Q: The target is a phage integrase from Hyphomicrobiales, possibly a single domain of it.

Target: MPKLTKRIVDQAETGKADYFIWDDDLQGFRLRVFTSGRLSYVVQYRAKGRTRRFTIGPLGVWTPETARKEARVLLGRDDVDAHRWL

Starting binder: QPVFDLAALNVNSPEEAWDKSLDFLDAAEDLPASARMVAVARRLRELLRTFPFPPKMQESRRLEIRDVDAFFARARREARQ

The two are predicted to dock like this:
């Protein structure tokens, strides 16, 4: 399973429905691919007894590397479950 | 409030089912459980159960079903009040 890189993001293809491309480097960090062709960086985590999702921002504003750094900051919050993906 | 409207629920993939469930539970967190909310949650659980989730989403699916089941438990407790 690959790390999200500029190459992978640039090669992402629109599907018949929205889908995710998962980052192999940071669990919970991924790219959401919309049917419109829009791309957005998202982090999935568990906090306060359920799964939560935060949208970091769109392709162009964020690179995979800057978005992953922001995802790490969000995942380091005290209220995030240490076992993010049991 | 489309998240509580069963007729407005339109899901065409496992990823959409998962997304809609997260939206539902987030919106439902601070509200008393109602019959219309239970109906939507029931549909979401069925979608989470029956859609062909890819292998790397199976854990996310399992956890989400567990979270929806926690909502049903909350709804049952509130109904006993």
């Amino acid at each position: 399973m690959p790390k999200l890189t500029k190459r992978i993001v640039d090669q992402a293809e629109t599907g018949k429905a929205d889908y995710f491309i998962w980052d192999d480097d940071l669990q919970g960090f991924r790219l959401r691919v919309f049917t419109s062709g829009r791309l957005s960086y998202v982090v999935q985590y568990r906090a306060k007894g359920r799964t939560r999702r935060f949208t970091i921002g769109p392709l162009g504003v964020w690179t995979p590397e800057t978005a992953r750094k922001e995802a790490r900051v969000l995942l380091g919050r005290d209220d995030v479950d240490a076992h993010r993906w049991l | 409030q489309p998240v509580f409207d069963l007729a407005a629920l339109n899901v065409n993939s496992p990823e959409e089912a998962w997304d809609k469930s997260l939206d539902f539970l987030d919106a439902a967190e601070d509200l008393p459980a109602s019959a219309r909310m239970v109906a939507v949650a029931r549909r979401l659980r069925e979608l989470l159960r029956t859609f062909p989730f890819p292998p790397k989403m199976q854990e996310s699916r399992r956890l989400e079903i567990r979270d929806v089941d926690a909502f049903f438990a909350r709804a049952r407790r509130e109904a006993r009040q």

All structures and binding effects here are computer predictions, not measurements.

Is changing the binder's W to E at position 18, M to I at 57 and E to T at 64 bad news for binding?

A: Yes, very bad: no reliable complex is predicted. In the template, the best design so far, W18 lies against target F20, R30 and Q44, and M57 against target F20 and W22, while E64 only grazes the target. Losing that hydrophobic cover may hurt, but the substitutions cannot be separated.

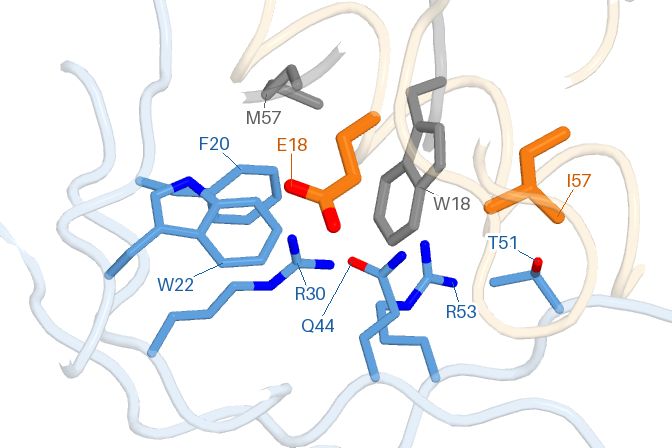
Substitutions at 18 and 57 overlaid on the template's pose near target F20 and W22, with old side chains gray, new ones orange and target residues blue. Here and below, any dashes link polar atoms that lie close in one sampled model; the discussion ignores those that don't recur across predictions.

Q: Up, down or flat: how does D to L at position 26 affect binding?

A: Far down, with no dependable pose predicted. D26 on helix 1 forms a salt bridge with target R50. Leucine cannot, which suggests the charge matters.

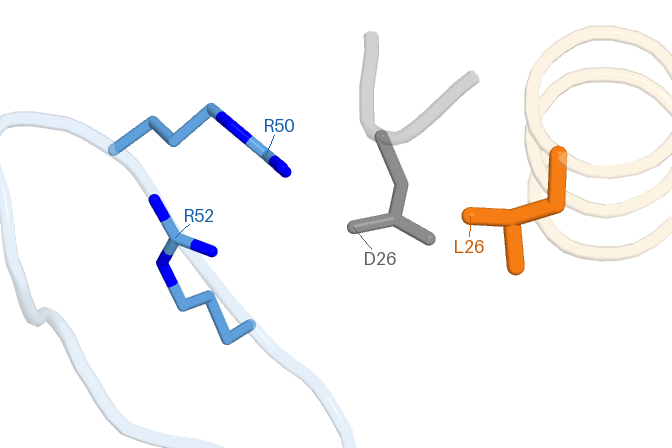
Leucine 26 overlaid near target R50 and R52.

Q: Does combining L to E at position 25, E to Y at 29 and D to W at 67 improve or spoil binding?

A: It spoils predicted binding badly, leaving placement uncertain. L25 rests on target R50, E29 pairs with target R50 and R52, and D67 with target R46. Removing two salt-bridging acids is a plausible cause.

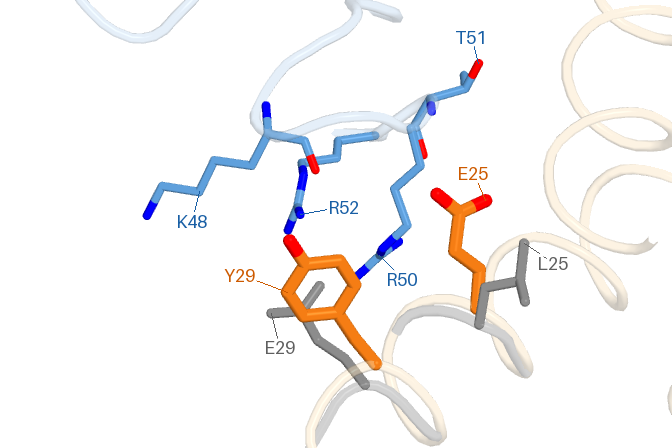
Substitutions at 25 and 29 overlaid near target R50 and R52.

Q: Would D to E at position 19 with S to P at 60 make a stronger or weaker candidate?

A: Much weaker, by prediction, with no settled pose. Glutamate keeps the charge that pairs D19 with target R32 and R53. Proline removes S60's hydrogen bond to target Q44 and may distort helix 3, making it the likelier culprit.

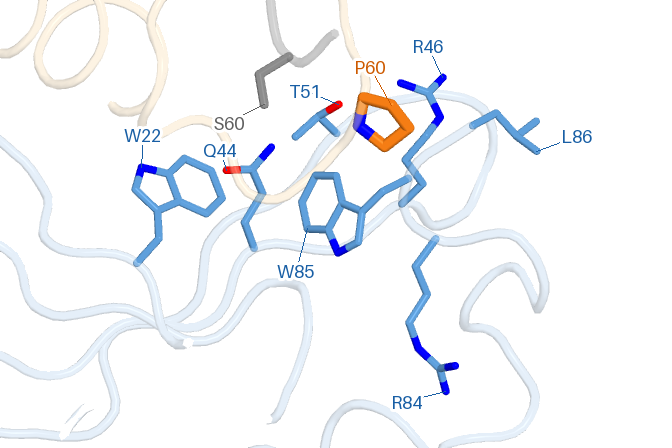
Proline 60 overlaid near target Q44.

Q: Does L to F at position 25 favour or disfavour binding?

A: It strongly disfavours predicted binding to the point that no convincing complex forms. L25 lies against target R50, and that contact does not explain why a ring fares so poorly in this template.

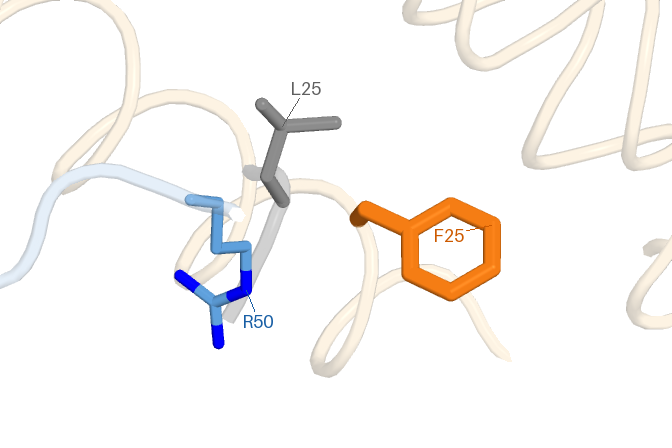
Phenylalanine 25 overlaid near target R50.

Q: Are E to K at position 15, D to Q at 19 and L to A at 25 bad news together?

A: Yes, predicted binding is far worse and the pose unreliable. E15 sits against target Y19 and F20. The variant reverses that residue's charge, neutralises D19 and shrinks L25, probably a poor match for an arginine-rich surface.

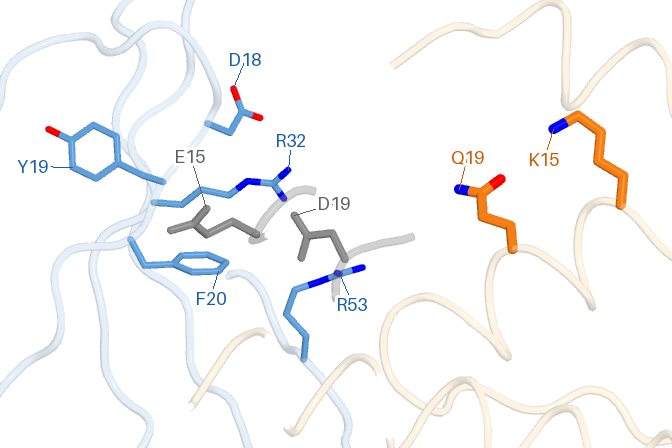
Substitutions at 15 and 19 overlaid near target Y19, F20, R32 and R53.

Q: Up, down or flat for E to I at position 16, L to Y at 22 and L to M at 63?

A: Sharply down, without a trustworthy predicted pose. E16 is near the like-charged target D18, L22 lies across target T51, R52 and R53, and L63 meets target R46. Tyrosine might crowd the strand, though any of the three could be responsible.

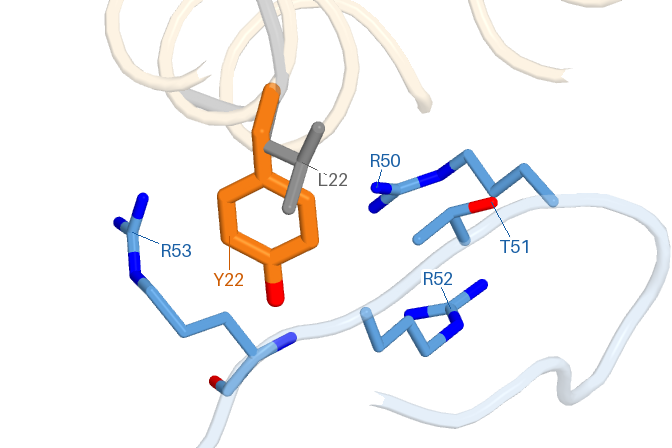
Tyrosine 22 overlaid near target T51, R52 and R53.

Q: Does L to F at position 22 with E to D at 29 improve or spoil binding?

A: It is expected to spoil it severely, and no clear pose emerges. A ring may again be too bulky at 22, or the shorter aspartate may fall short of target R50 and R52.

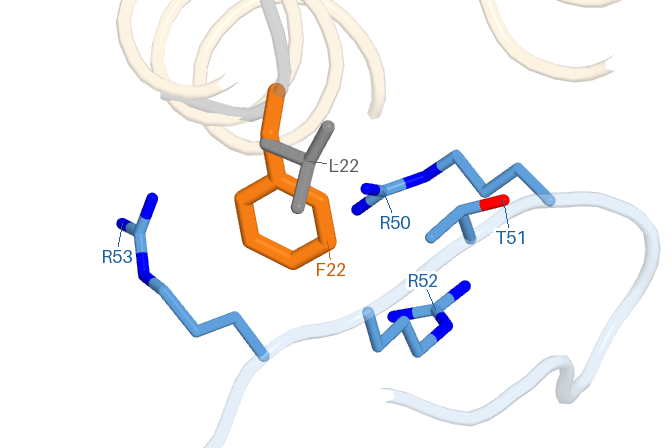
Phenylalanine 22 overlaid near target R50 through R53.

Q: Stronger or weaker with E to I at position 29 and E to D at 59?

A: Far weaker in the prediction, with placement unresolved. E59 scarcely reaches target W85, so losing the salt bridges from E29, in a binder loop, is the more natural explanation.

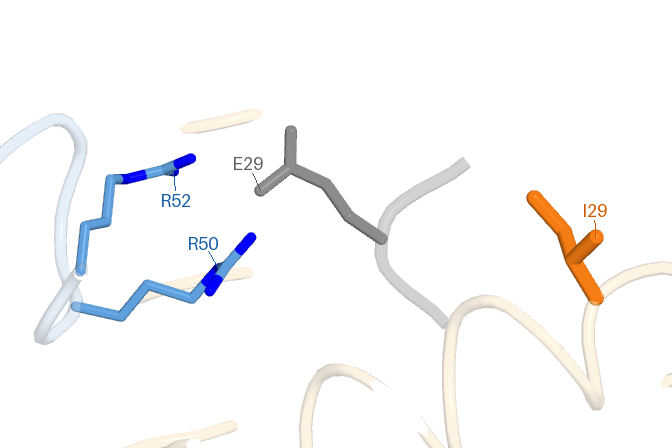
Isoleucine 29 overlaid near target R50 and R52.

Q: Does D to A at position 19 with K to F at 56 favour binding?

A: It heavily disfavours modelled binding, giving no credible pose. Alanine cannot pair with target R32 and R53, and a rigid ring replaces the flexible lysine against target M1 and W22. Either could matter.

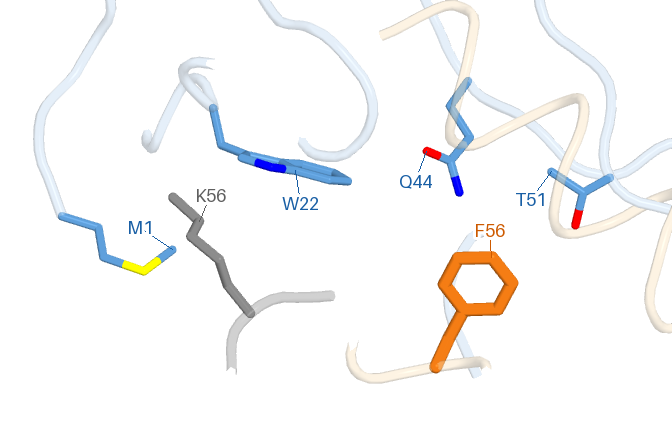
Phenylalanine 56 overlaid near target M1 and W22.

Q: Is combining D to E at position 19, F to M at 51 and L to F at 63 bad news?

A: No, it is good news for predicted binding, and this becomes the template. The longer E19 keeps the salt bridges to target R32 and R53, adds one to R30 and rests against F20. Binder F63 retains target R46 and also reaches L86, while binder position 51 makes no lasting contact before or after. Binder D26 gains target R53 as well. Better reach may explain the gain, but no substitution earns sole credit.

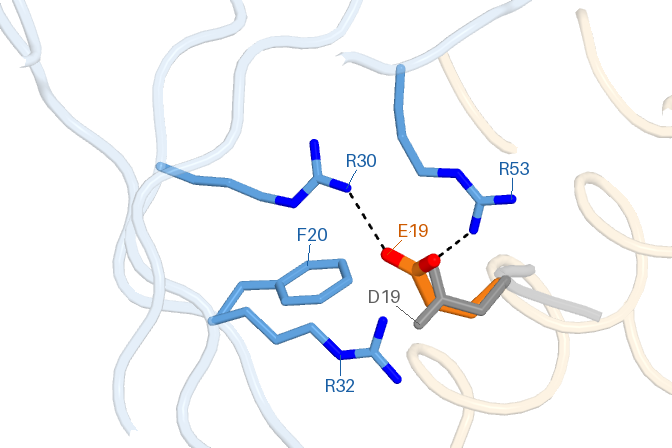
Glutamate 19 with target F20, R30, R32 and R53.

Q: Up, down or flat for W to Y at position 18 with R to A at 36?

A: Up, by prediction, and both are carried forward. Y18 gives up tryptophan's contacts with target R30 and T51, but stays against F20 and Q44 and adds a hydrogen bond to Q44. That bond may be the benefit, although position 36, on helix 2 without steady target contact, could act indirectly.

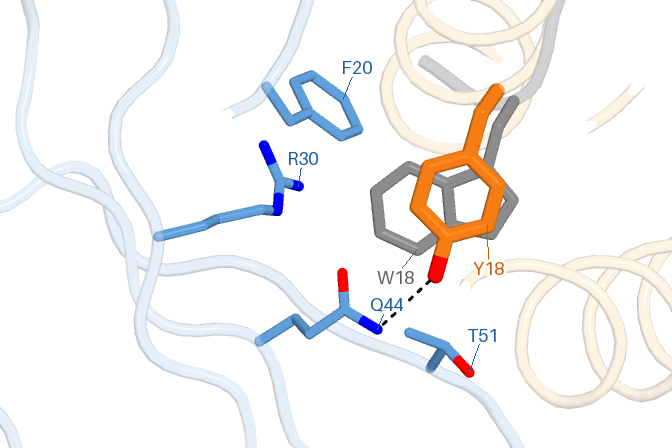
Tyrosine 18 with target F20, R30, Q44 and T51.

Q: Does L to F at position 25 improve or spoil binding in this template?

A: It improves predicted binding and is kept. Like leucine, F25 lies on target R50, where a ring may suit the flat guanidinium group. Binder E64 gains a hydrogen bond to target T51, while binder D67 loses its bond to that residue's backbone. The same substitution fares very poorly in the starting design, so its value evidently depends on the surrounding sequence.

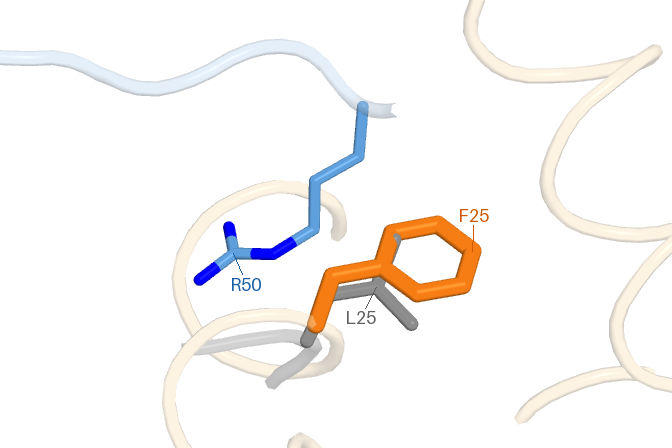
Phenylalanine 25 with target R50.

Q: Would E to R at position 59 make a stronger or weaker candidate?

A: A much weaker one, as modelled. E59 only brushes target Q27, whereas arginine hydrogen-bonds to it. However, the binder shifts: its S13 and E16 leave target D18, and its E15 leaves target Y19. The new bond apparently cannot compensate.

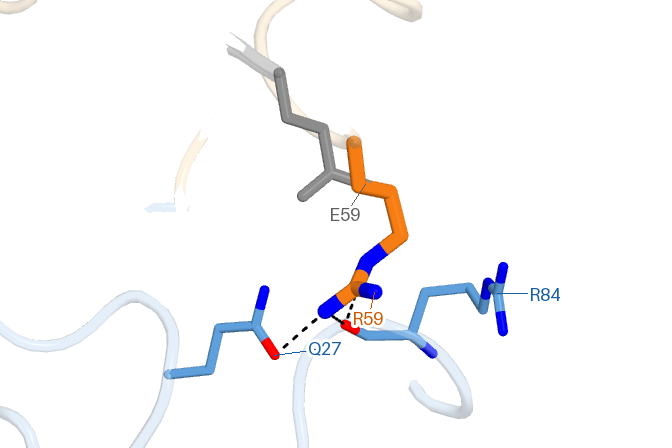
Arginine 59 with target Q27 and R84.

Q: Does F to N at position 63 with D to L at 67 favour or disfavour binding?

A: It greatly disfavours predicted binding, and the pose becomes uncertain. F63 covers target R46 while D67 forms a salt bridge with it. Removing both probably loosens helix 3's hold.

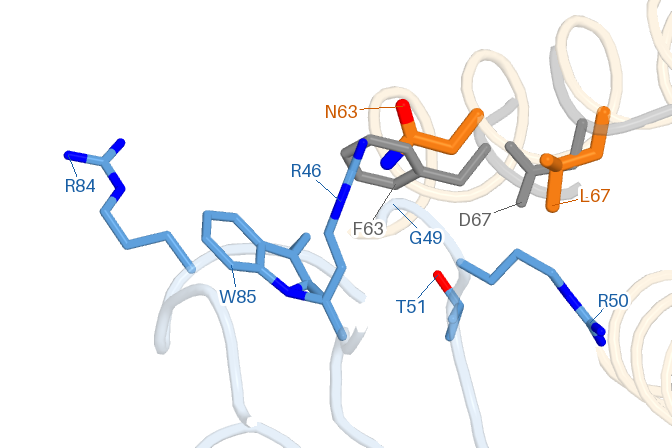
Substitutions at 63 and 67 with target R46 and R50.

Q: Is M to F at position 57 bad news?

A: Yes, predicted binding is worse, so methionine stays. Both side chains contact target F20 and W22, and binder E16 even gains a hydrogen bond to the backbone of target D18. The contacts leave the decline unexplained; perhaps flexible methionine fits the rings better.

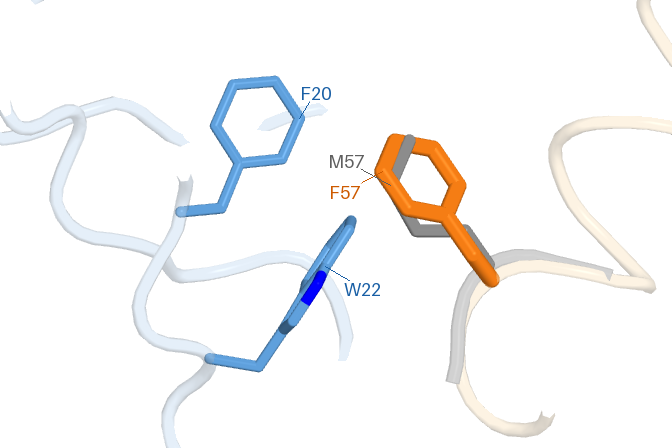
Phenylalanine 57 with target F20 and W22.

Q: Up, down or flat for E to P at position 15, E to Q at 16 and E to R at 19?

A: Far down, with no reliable pose predicted. Arginine at 19 would face target R30, R32 and R53, likely turning attraction into repulsion. Proline may also disturb helix 1 beside target Y19 and F20, and the effect of losing E16's charge cannot be separated.

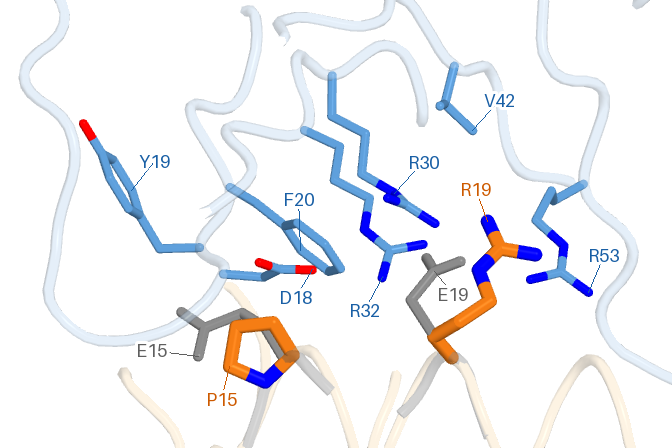
Substitutions at 15 and 19 overlaid near target Y19, F20, R30, R32 and R53.

Q: Which design is best overall?

A: The one carrying Y18, E19, F25, A36, M51 and F63. It is predicted to bind far better than the start, with a confidently modelled interface.

Final binder: QPVFDLAALNVNSPEEAYEKSLDFFDAAEDLPASAAMVAVARRLRELLRTMPFPPKMQESRRFEIRDVDAFFARARREARQ

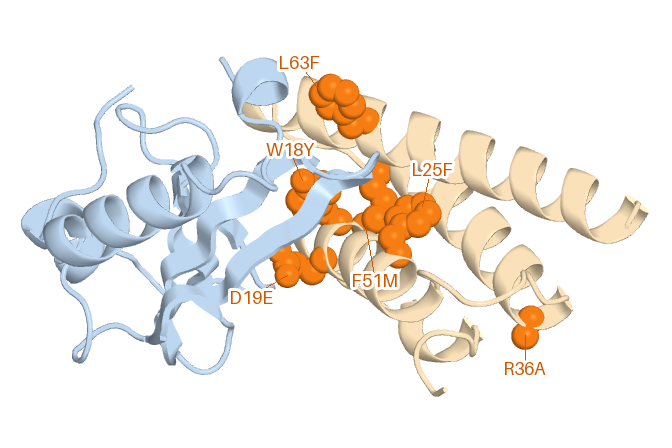
The final complex, with the target pale blue, the binder pale orange and changed side chains as orange spheres.

Q: What does this target want from a binder?

A: The predictions favour acids on helices 1 and 3 and the loop after helix 1, facing the target's arginines: binder E19 with R30, R32 and R53, D23 with R53, D26 with R50 and R53, E29 with R50 and R52, and D67 with R46.

They also favour well-fitted packing: binder Y18 and M57 on target F20, L22 along target T51 and R53, F63 on target R46 and, in the improved background, F25 on target R50. Binder Y18 and S60 supply hydrogen bonds to target Q44.

They disfavour leucine at binder position 26, phenylalanine at 57 and arginine at 59. With less certainty, since these come in combinations, they argue against removing the other salt-bridging acids, placing a ring at 22 or putting proline in the contacting helices.